# Editing a minibinder against a Bacillales response regulator

The target is a DNA-binding response regulator from Bacillales. Its site for the starting design, a helical minibinder of 90 residues, combines a hydrophobic patch with charged and polar surroundings. The structures and binding outcomes described here are all predictions, with no experimental measurements behind them.

Target sequence: MIRIMIVEDEEVIRKGILDLISRGAPDFRVVKEAHHGREALEYLNHNVVDAIITDIRMREMDGLQMVEKLRSQYETLPVIIVSGYGDFGYAQKALQQGVTDYLLKPVDRKAFMTSLNKIRLALHPGEEQTDAPSAGNTTETGTPNDSEGRRLIHKLKAYIQAHPGEDLRLQTLSERVHLNSSYLSQLFKQTEGINLSDYIAEMRIREACRLLRTTGLKIYDVARLSGYQSPKHFMLVFKQHTGLTPSSYRDHEFS

Starting binder: SDDDLSDDEKERRKRERIKMFREASKIILKSLKKNGRKGRYSLEDSIDMAEKIFDPMYSYVFRYGGPEEEKLLDEQLDRVKEELKKFFSQ

The predicted pose of the binder on its target:
Amino acid sequence: MIRIMIVEDEEVIRKGILDLISRGAPDFRVVKEAHHGREALEYLNHNVVDAIITDIRMREMDGLQMVEKLRSQYETLPVIIVSGYGDFGYAQKALQQGVTDYLLKPVDRKAFMTSLNKIRLALHPGEEQTDAPSAGNTTETGTPNDSEGRRLIHKLKAYIQAHPGEDLRLQTLSERVHLNSSYLSQLFKQTEGINLSDYIAEMRIREACRLLRTTGLKIYDVARLSGYQSPKHFMLVFKQHTGLTPSSYRDHEFS
Amino acid sequence: SDDDLSDDEKERRKRERIKMFREASKIILKSLKKNGRKGRYSLEDSIDMAEKIFDPMYSYVFRYGGPEEEKLLDEQLDRVKEELKKFFSQ
């Protein structure tokens, strides 16, 4: 059992982290929920934890001040930062303190599980934790015939094209069309010849290009309205599809 | 053009941002190498962390910067990744 302290003053976020751990990481146990850095440091004076998951911004003592203070005694204690802020100064300080991972809110489940695996590796060097692929949960029944499948895919494409900024995760789309997620992904590729994720990206970048041509919105807002939460990821996908940065694309269209 | 006394100030602020991003990239690379030497980060961890640490700078540039800053961040991140590959290959 890997003993975790969570340091977070917002109850909703703290409960969200607890839920992620309880559902996906049975080898982890939360032994302390601290509300600020001073409380966490006091706990560490008398108790042992194997890792810390902490927010940065807290009123009494922020998470970076806490990590800086504990590094004098706990040079290698794994720390995951979870932050709601895109503040470069905080991210840079986290790196200087040698944190195990840095995650932006809202916390993606896959990213969080990857971060927990980094804790496992830090505590047990030389053991590779393979998250064995789940035994296939593709026990779907009621698969549509070929013409029904094409009709469903046509409806799905139209929805994505009309709503590129919406939640288009595979599970959300599969629920909309009442299909198993794995089957939907396969059906889309068989019908269209491209991955569903590639189609979504194409429609999102098409919308981003439209916004860049027709509005004065800042690039940040264009990315968000096109369904991207990470500016760096948006930059990557945008360049991959257009060959230009978003600002260069906007300038190119005006000349 | 907008002539609200900010032309010289806009250019000064732009040069300061570019200087800041270059310096930040050097500090990030130095810190990643230090954590690599301590055994905290593999090459894959270092590249992942570099992208995460750069994301706030992209956010800032998307709000307040322009094409030159966008290009600079791409070039700096690519340089950081290349330097990390060289560092871990030795």
């Amino acid at each position: 059992m890997i003993r975790i302290m969570i340091v977070e003053d917002e109850e909703v976020i703290r409960k969200g982290i607890l839920d992620l751990i309880s559902r996906g990481a049975p080898d982890f146990r939360v032994v302390k929920e601290a509300h600020h850095g001073r409380e966490a440091l006091e706990y560490l004076n008398h108790n042992v934890v194997d890792a810390i998951i902490t927010d940065i911004r807290m009123r009494e003592m922020d998470g970076l001040q806490m990590v800086e203070k504990l590094r004098s005694q706990y040079e290698t204690l794994p720390v995951i930062i979870v932050s709601g802020y895109g503040d470069f100064g905080y991210a840079q300080k986290a790196l200087q303190q040698g944190v195990t991972d840095y995650l932006l809110k809202p916390v993606d489940r896959k990213a969080f599980m990857t971060s927990l695996n980094k804790i496992r590796l830090a505590l047990h060097p030389g053991e590779e934790q393979t998250d064995a692929p789940s035994a296939g949960n593709t026990t779907e029944t009621g698969t549509p015939n070929d013409s029904e499948g094409r009709r469903l895919i046509h409806k799905l494409k139209a929805y994505i094209q009309a709503h590129p900024g919406e939640d288009l995760r595979l599970q959300t789309l599969s629920e909309r069309v009442h299909l198993n997620s794995s089957y939907l992904s396969q059906l889309f590729k068989q019908t269209e010849g491209i991955n569903l994720s590639d189609y979504i990206a194409e429609m999102r970048i098409r919308e981003a290009c439209r916004l860049l041509r027709t509005t004065g919105l800042k690039i940040y807002d264009v990315a968000r309205l096109s369904g991207y939460q990470s500016p760096k990821h948006f930059m990557l996908v945008f360049k991959q599809h257009t060959g230009l940065t978003p600002s260069s694309y906007r300038d190119h269209e005006f000349s | 053009s907008d002539d609200d006394l900010s032309d010289d100030e806009k250019e000064r602020r732009k040069r300061e941002r570019i200087k800041m991003f270059r310096e930040a990239s050097k500090i990030i690379l130095k810190s990643l190498k230090k954590n690599g030497r301590k055994g905290r980060y593999s090459l894959e961890d270092s590249i992942d962390m570099a992208e995460k640490i750069f994301d706030p700078m992209y956010s800032y540039v998307f709000r307040y910067g322009g094409p030159e800053e966008e290009k600079l961040l791409d070039e700096q991140l690519d340089r950081v990744k290349e330097e990390l590959k060289k560092f871990f290959s030795q």

Each round edits the incumbent, the best design so far, and is judged against it. Edits are made in groups, so the part played by any one can only be inferred.

## Round 1: A24S and D55E

The binder is altered by A24S and D55E, and its predicted grip tightens. Ser24 lies against the target's Phe88, as alanine did. The larger change is on the binder's second helix, where Asp55 hydrogen-bonded to the target's Ser230 and Lys232 backbone. In a shifted pose, Glu55 instead forms a salt bridge with Lys157 and a hydrogen bond with His154, while binder Glu51 trades Lys232 for Arg150. This basic surface plausibly suits the longer acid. Both edits are carried forward.

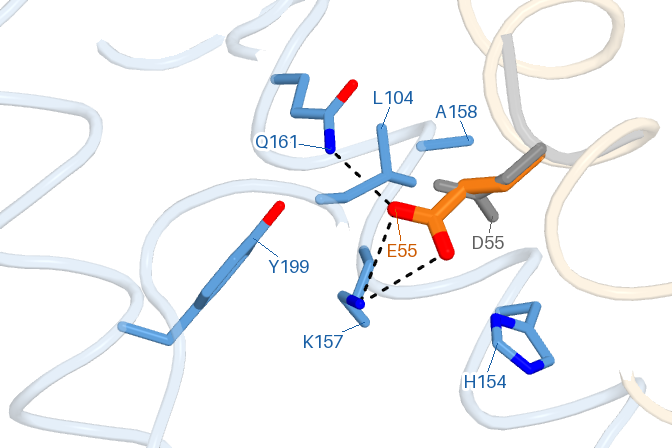
D55E near target His154 and Lys157, with the old binder laid onto the new pose; the old side chain is gray, the new one orange and target residues blue. Dashes in these pictures mark polar contacts in a single prediction; the text goes by what most predictions agree on, which may be fewer bonds.

## Round 2: Y41N and K52R

Y41N with K52R likely makes a looser binder than the incumbent. Tyr41, in a binder loop, rested on the target's Leu95 and hydrogen-bonded to the Val99 backbone; the shorter asparagine makes no lasting contact. Arg52 keeps lysine's salt bridge to Asp101 but moves from Tyr102 to Leu104. Losing the loop's aromatic anchor is a plausible cost, and the incumbent stays.

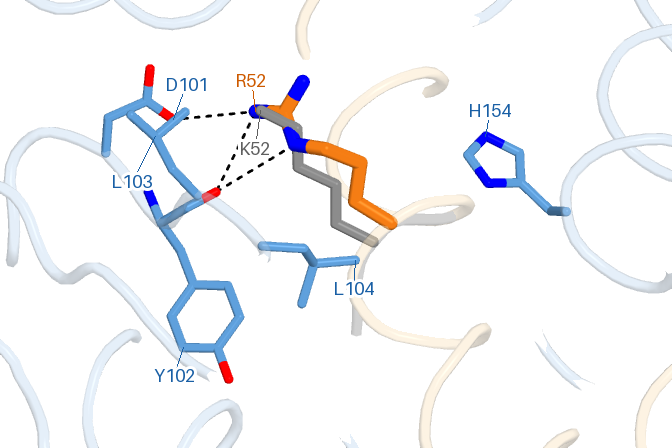
K52R beside target Asp101, Tyr102 and Leu104.

## Round 3: M20L, P56L and S59A

Under M20L, P56L and S59A, predicted affinity rises sharply. Leu20 keeps methionine's contact with the target's Phe88. Pro56 touched Phe88 alone, whereas Leu56 also reaches Gly86 and Leu104. Ala59 gives up serine's hydrogen bond to the Ala158 backbone and sits against Ala158 and Gln161. Fuller nonpolar packing may explain the gain, as may removing a proline from the second helix. This variant becomes the incumbent.

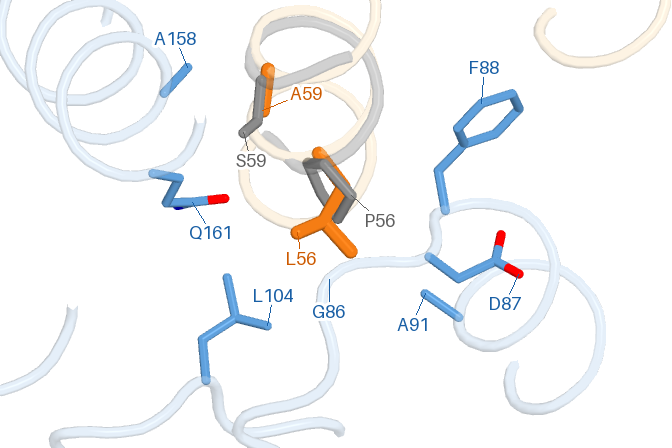
P56L and S59A with target Gly86, Phe88, Leu104, Ala158 and Gln161.

## Round 4: S31T, N35F and K81L

The S31T, N35F and K81L variant is predicted to bind better than the incumbent. On the first helix, Thr31 adds the target's Gln96 to serine's contact with Leu95. Phe35 exchanges asparagine's hydrogen bond to the Leu95 backbone for packing against Gln96 and Gly98. On the third helix, Leu81 only grazes the target but removes a positive charge near Arg150 and Arg151. Broader packing and less repulsion could both help, and all three edits are kept.

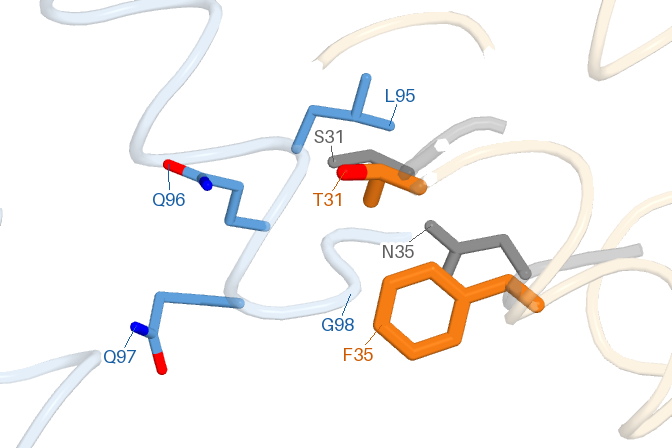
N35F and S31T along target Leu95, Gln96 and Gly98.

## Round 5: D74E and D78I

With D74E and D78I, the modelled grip loosens. Glu74 preserves the third helix's salt bridge to the target's Lys155, but Ile78 merely leans on Arg151, whose charge aspartate had paired. That lost pairing may be the cost, and the edits are dropped.

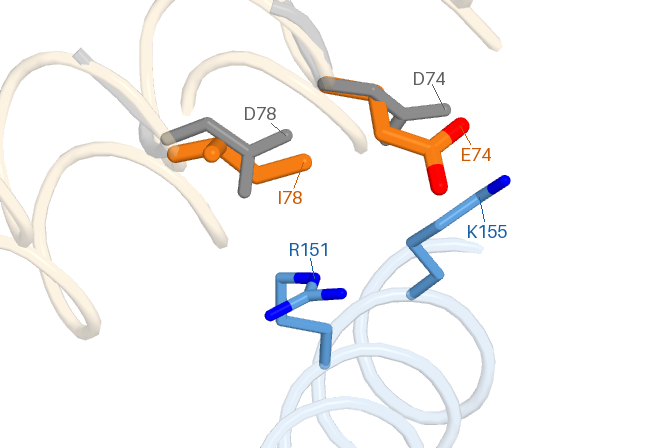
D74E and D78I facing target Arg151 and Lys155.

## Round 6: I28S and D45Q

I28S and D45Q are expected to weaken binding. Ile28 only brushed the target's Gln92 and Leu95, and serine gains a hydrogen bond to Gln92. Neutral Gln45, however, abandons aspartate's salt bridge with Lys118, a loss the new bond may not repay. The incumbent stands.

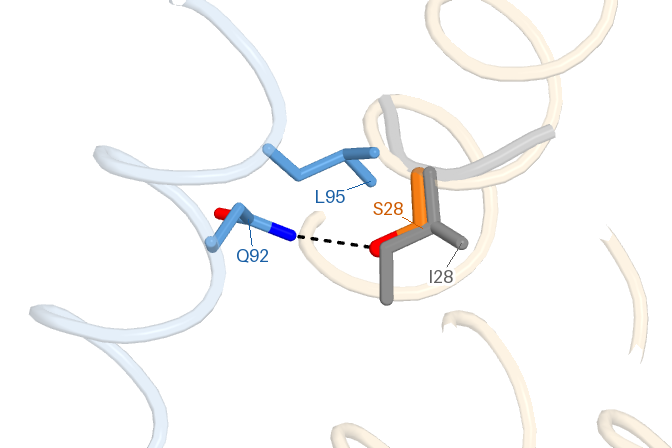
I28S beside target Gln92 and Leu95.

## Round 7: I27S, M49V and L56M

Under I27S, M49V and L56M, computed affinity falls. Ser27 hydrogen-bonds to the target's Gln92 and Gln96, where isoleucine packed. Val49 retains Leu95 but loses methionine's reach to Asp101 and Tyr102. Met56 adds Ala91 and Tyr102 to leucine's contacts, yet the shrinkage at 27 and 49 may outweigh this. None is kept.

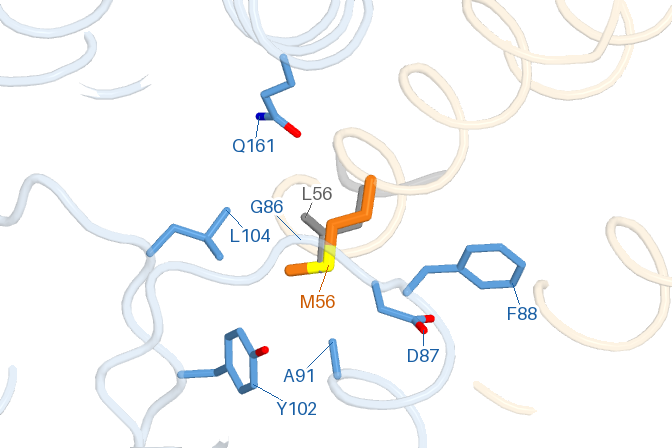
L56M among target Phe88, Ala91, Tyr102 and Leu104.

## Round 8: L32M, E55Y and L56Q

The L32M, E55Y and L56Q variant is a far worse predicted binder than the incumbent. Met32 still meets the target's Leu95. Tyr55 rests on His154, losing glutamate's salt bridge to Lys157 and hydrogen bonds to His154 and Gln161. Gln56 finds hydrogen bonds to Ser83, the Gly84 backbone and Tyr102, but puts a polar amide between Phe88 and Leu104, which probably adds to the damage. The set is discarded.

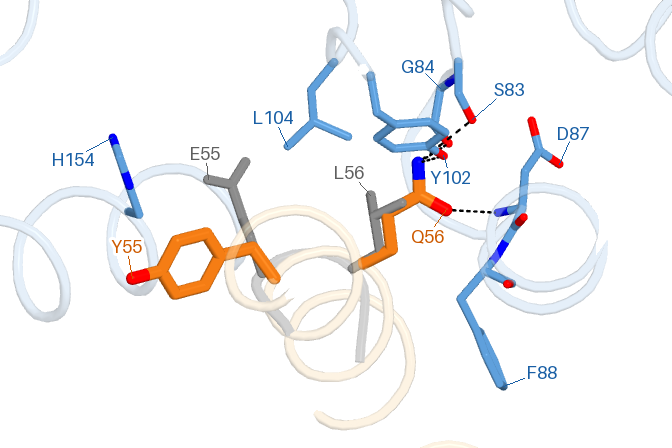
L56Q and E55Y with target Ser83, Phe88, Tyr102 and His154.

## Round 9: T31L, E55Q and Y60F

T31L, E55Q and Y60F loosen the predicted hold. Leu31 still contacts the target's Leu95 and Gln96, and Phe60 still contacts Phe88. Gln55 stays against His154 and Lys157 but without glutamate's salt bridge or hydrogen bonds. Since the two side chains are similar in shape, charge appears to matter here. The incumbent remains.

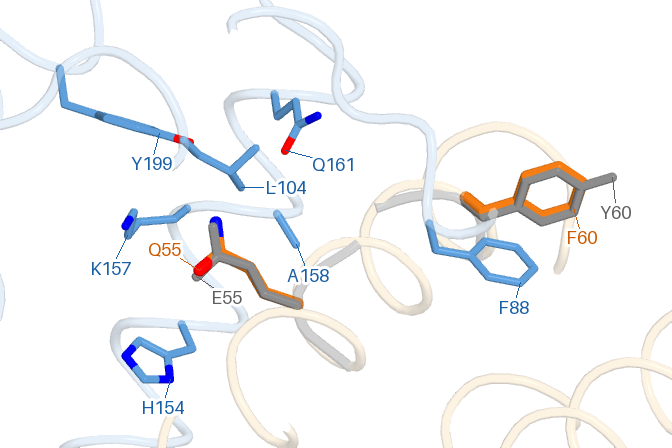
E55Q and Y60F near target Phe88, His154 and Lys157.

## Round 10: D45Q, K52R and L56F

D45Q, K52R and L56F likely make a much looser binder. Gln45 again loses the target's Lys118. Arg52 keeps Asp101 but gives up lysine's hydrogen bond to the Tyr102 backbone. Phe56, like methionine earlier, adds Ala91 and Tyr102, so touching more of the target does not ensure a better design. These edits are set aside.

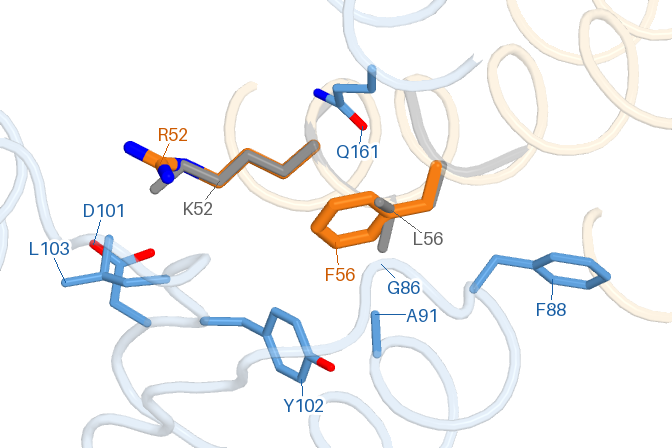
L56F and K52R with target Phe88, Ala91, Asp101 and Tyr102.

## Round 11: L32R and E55K

Under L32R and E55K, predicted affinity drops steeply. Arg32 only skims the target's Leu95 and Val99, replacing leucine's nonpolar packing on Leu95. Lys55 turns the salt bridge with Lys157 into a meeting of like charges. Both seem mismatched to their surroundings, and neither is kept.

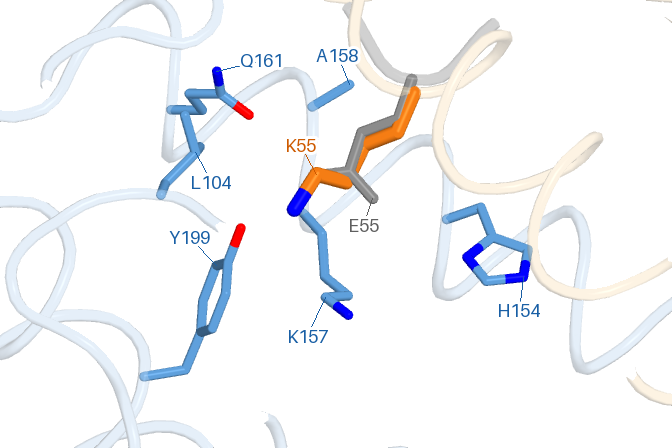
E55K near target Lys157 and Ala158.

## Round 12: I28L, M49W and D74Y

The I28L, M49W and D74Y variant binds less well in the model. Leu28 remains marginal. Trp49 adds the target's Val99 to methionine's contacts, but binder Asp45 loses its bridge to Lys118 and Ile53 leaves Leu95, perhaps through crowding. Tyr74 trades the Lys155 salt bridge for packing and a hydrogen bond to Arg151. The incumbent is retained.

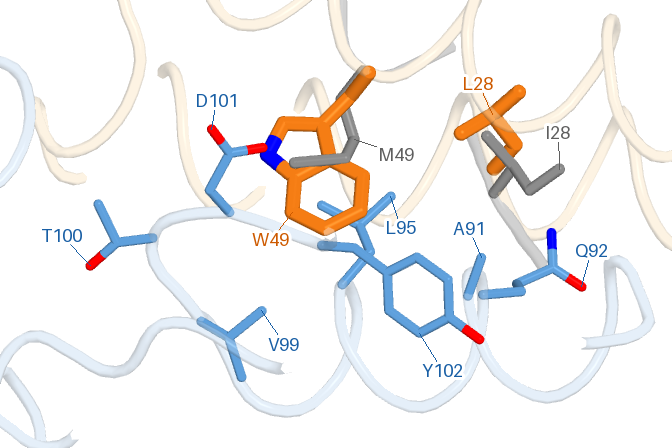
M49W and I28L around target Gln92, Leu95 and Val99.

## Round 13: F21W, M49W and E70Y

With F21W, M49W and E70Y, the computed grip slackens. Trp21 stays on the target's Phe88, though binder Tyr60 leaves it, and Trp49 extends to Ala94 and Val99. Tyr70 loses glutamate's salt bridge to Lys155 and finds no stable partner. Added bulk seems not to compensate, and the edits are dropped.

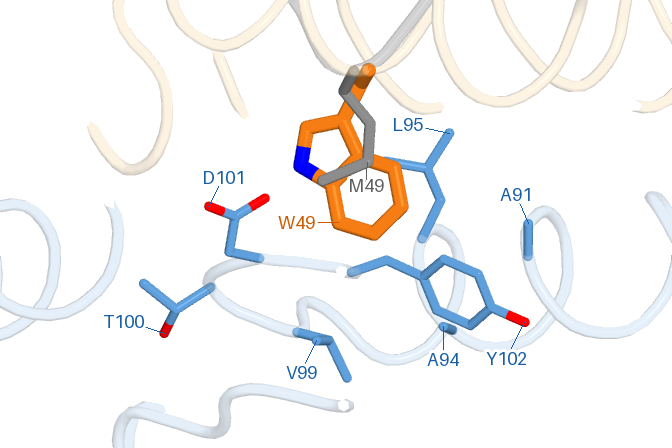
M49W against target Ala94, Leu95, Val99 and Tyr102.

## Round 14: S24F and E51T

S24F and E51T probably yield a looser binder. Phe24 replaces serine's hydrogen bond to the target's Gln92 with packing on Phe88, Gly89 and Gln92. Thr51 keeps His154 but cannot form glutamate's salt bridge with Arg150. Either lost polar link could be responsible, and the incumbent stays.

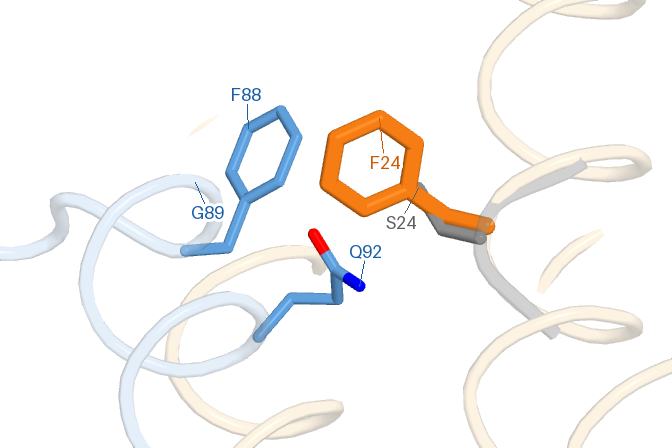
S24F beside target Phe88, Gly89 and Gln92.

## Round 15: Y41F, M49I and E55T

Under Y41F, M49I and E55T, expected affinity declines. Phe41 keeps the target's Leu95 but lacks the hydroxyl to bond with the Val99 backbone. Ile49, like valine, reaches only Leu95. Thr55 lies against Tyr85 and Leu104, leaving glutamate's polar partners behind. Each edit gives something up, and none is carried forward.

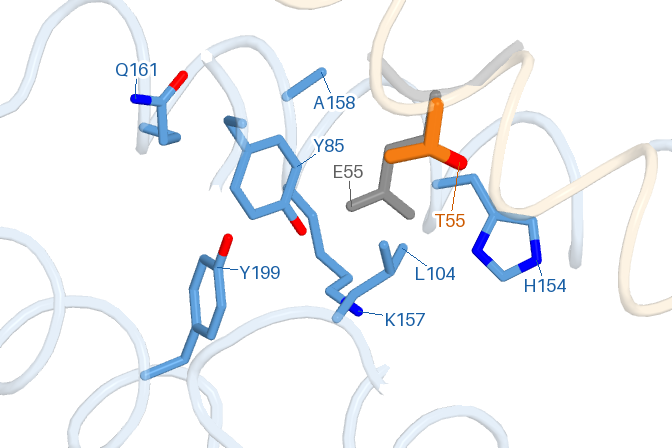
E55T with target Tyr85, Leu104, His154 and Lys157.

## Round 16: E51D, Y58L and D78E

The E51D, Y58L and D78E variant is predicted to be a far worse binder. In the incumbent, Glu51 and Asp78 pair with the target's Arg150 and Arg151, and Tyr58 lies on Lys155. The variant cannot be placed reliably on the target, so no new contacts explain the result, and it is discarded.

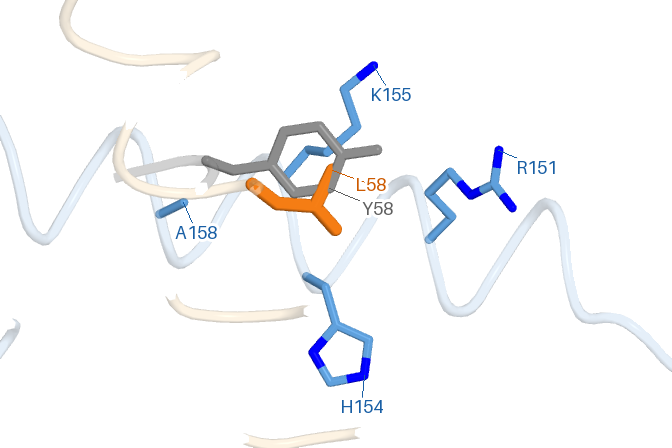
Y58L near target Lys155, with the variant laid onto the earlier design's pose.

## Round 17: L32P and E44D

L32P and E44D greatly loosen the modelled grip. Pro32 loses leucine's contact with the target's Leu95 and may distort the first helix; binder Thr31 also leaves Gln96, and Ile53 leaves Leu95. The shorter Asp44 loses glutamate's hydrogen bond to Asn137 and just brushes Pro133. Neither edit is kept.

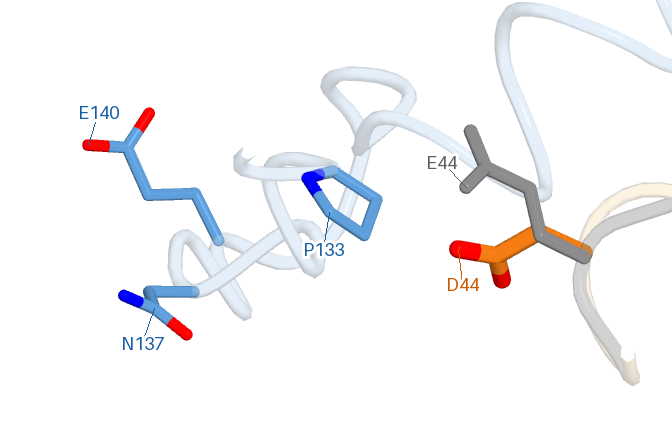
E44D near target Pro133 and Asn137.

## The resulting design and the target's preferences

The best design is that of round 4, carrying M20L, A24S, S31T, N35F, D55E, P56L, S59A and K81L. It is predicted to bind far better than the start, with a confidently modelled interface.

Final binder: SDDDLSDDEKERRKRERIKLFRESSKIILKTLKKFGRKGRYSLEDSIDMAEKIFELMYAYVFRYGGPEEEKLLDEQLDRVLEELKKFFSQ

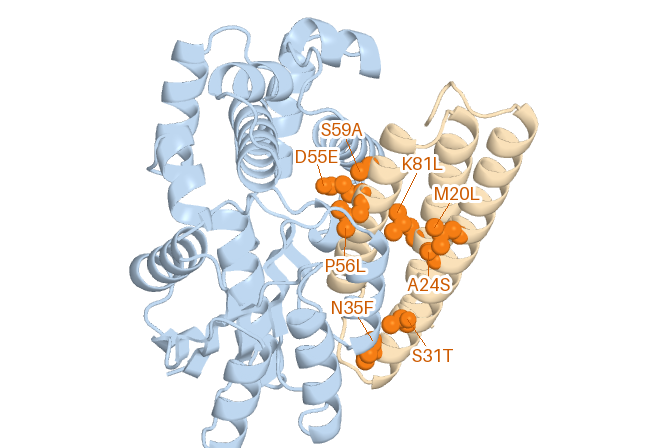
The final complex, with the target pale blue, the binder pale orange and side chains that differ from the start as orange spheres.

The predictions favor nonpolar cover for the target's Phe88, from binder Leu20, Phe21, Leu56, Met57 and Tyr60, and for its Leu95, from Leu32, Tyr41, Met49 and Ile53, with Thr31 and Phe35 extending toward Gln96. Fit appears to count for more than bulk: every variant replacing Leu32, Met49 or Leu56 fares worse, though always alongside other edits. Small residues sit at binder positions 24 and 59, while Tyr41 and Lys52 hydrogen-bond to the target's backbone.

Around this core, the predictions favor acids facing the target's basic residues: Asp45 for Lys118, Glu51 for Arg150, Glu55 for Lys157, Glu70 and Asp74 for Lys155, and Asp78 for Arg151. They argue against neutralizing or reversing these charges, placing positive charge near Arg150 and Arg151, and putting polar side chains or proline at binder positions 32 and 56.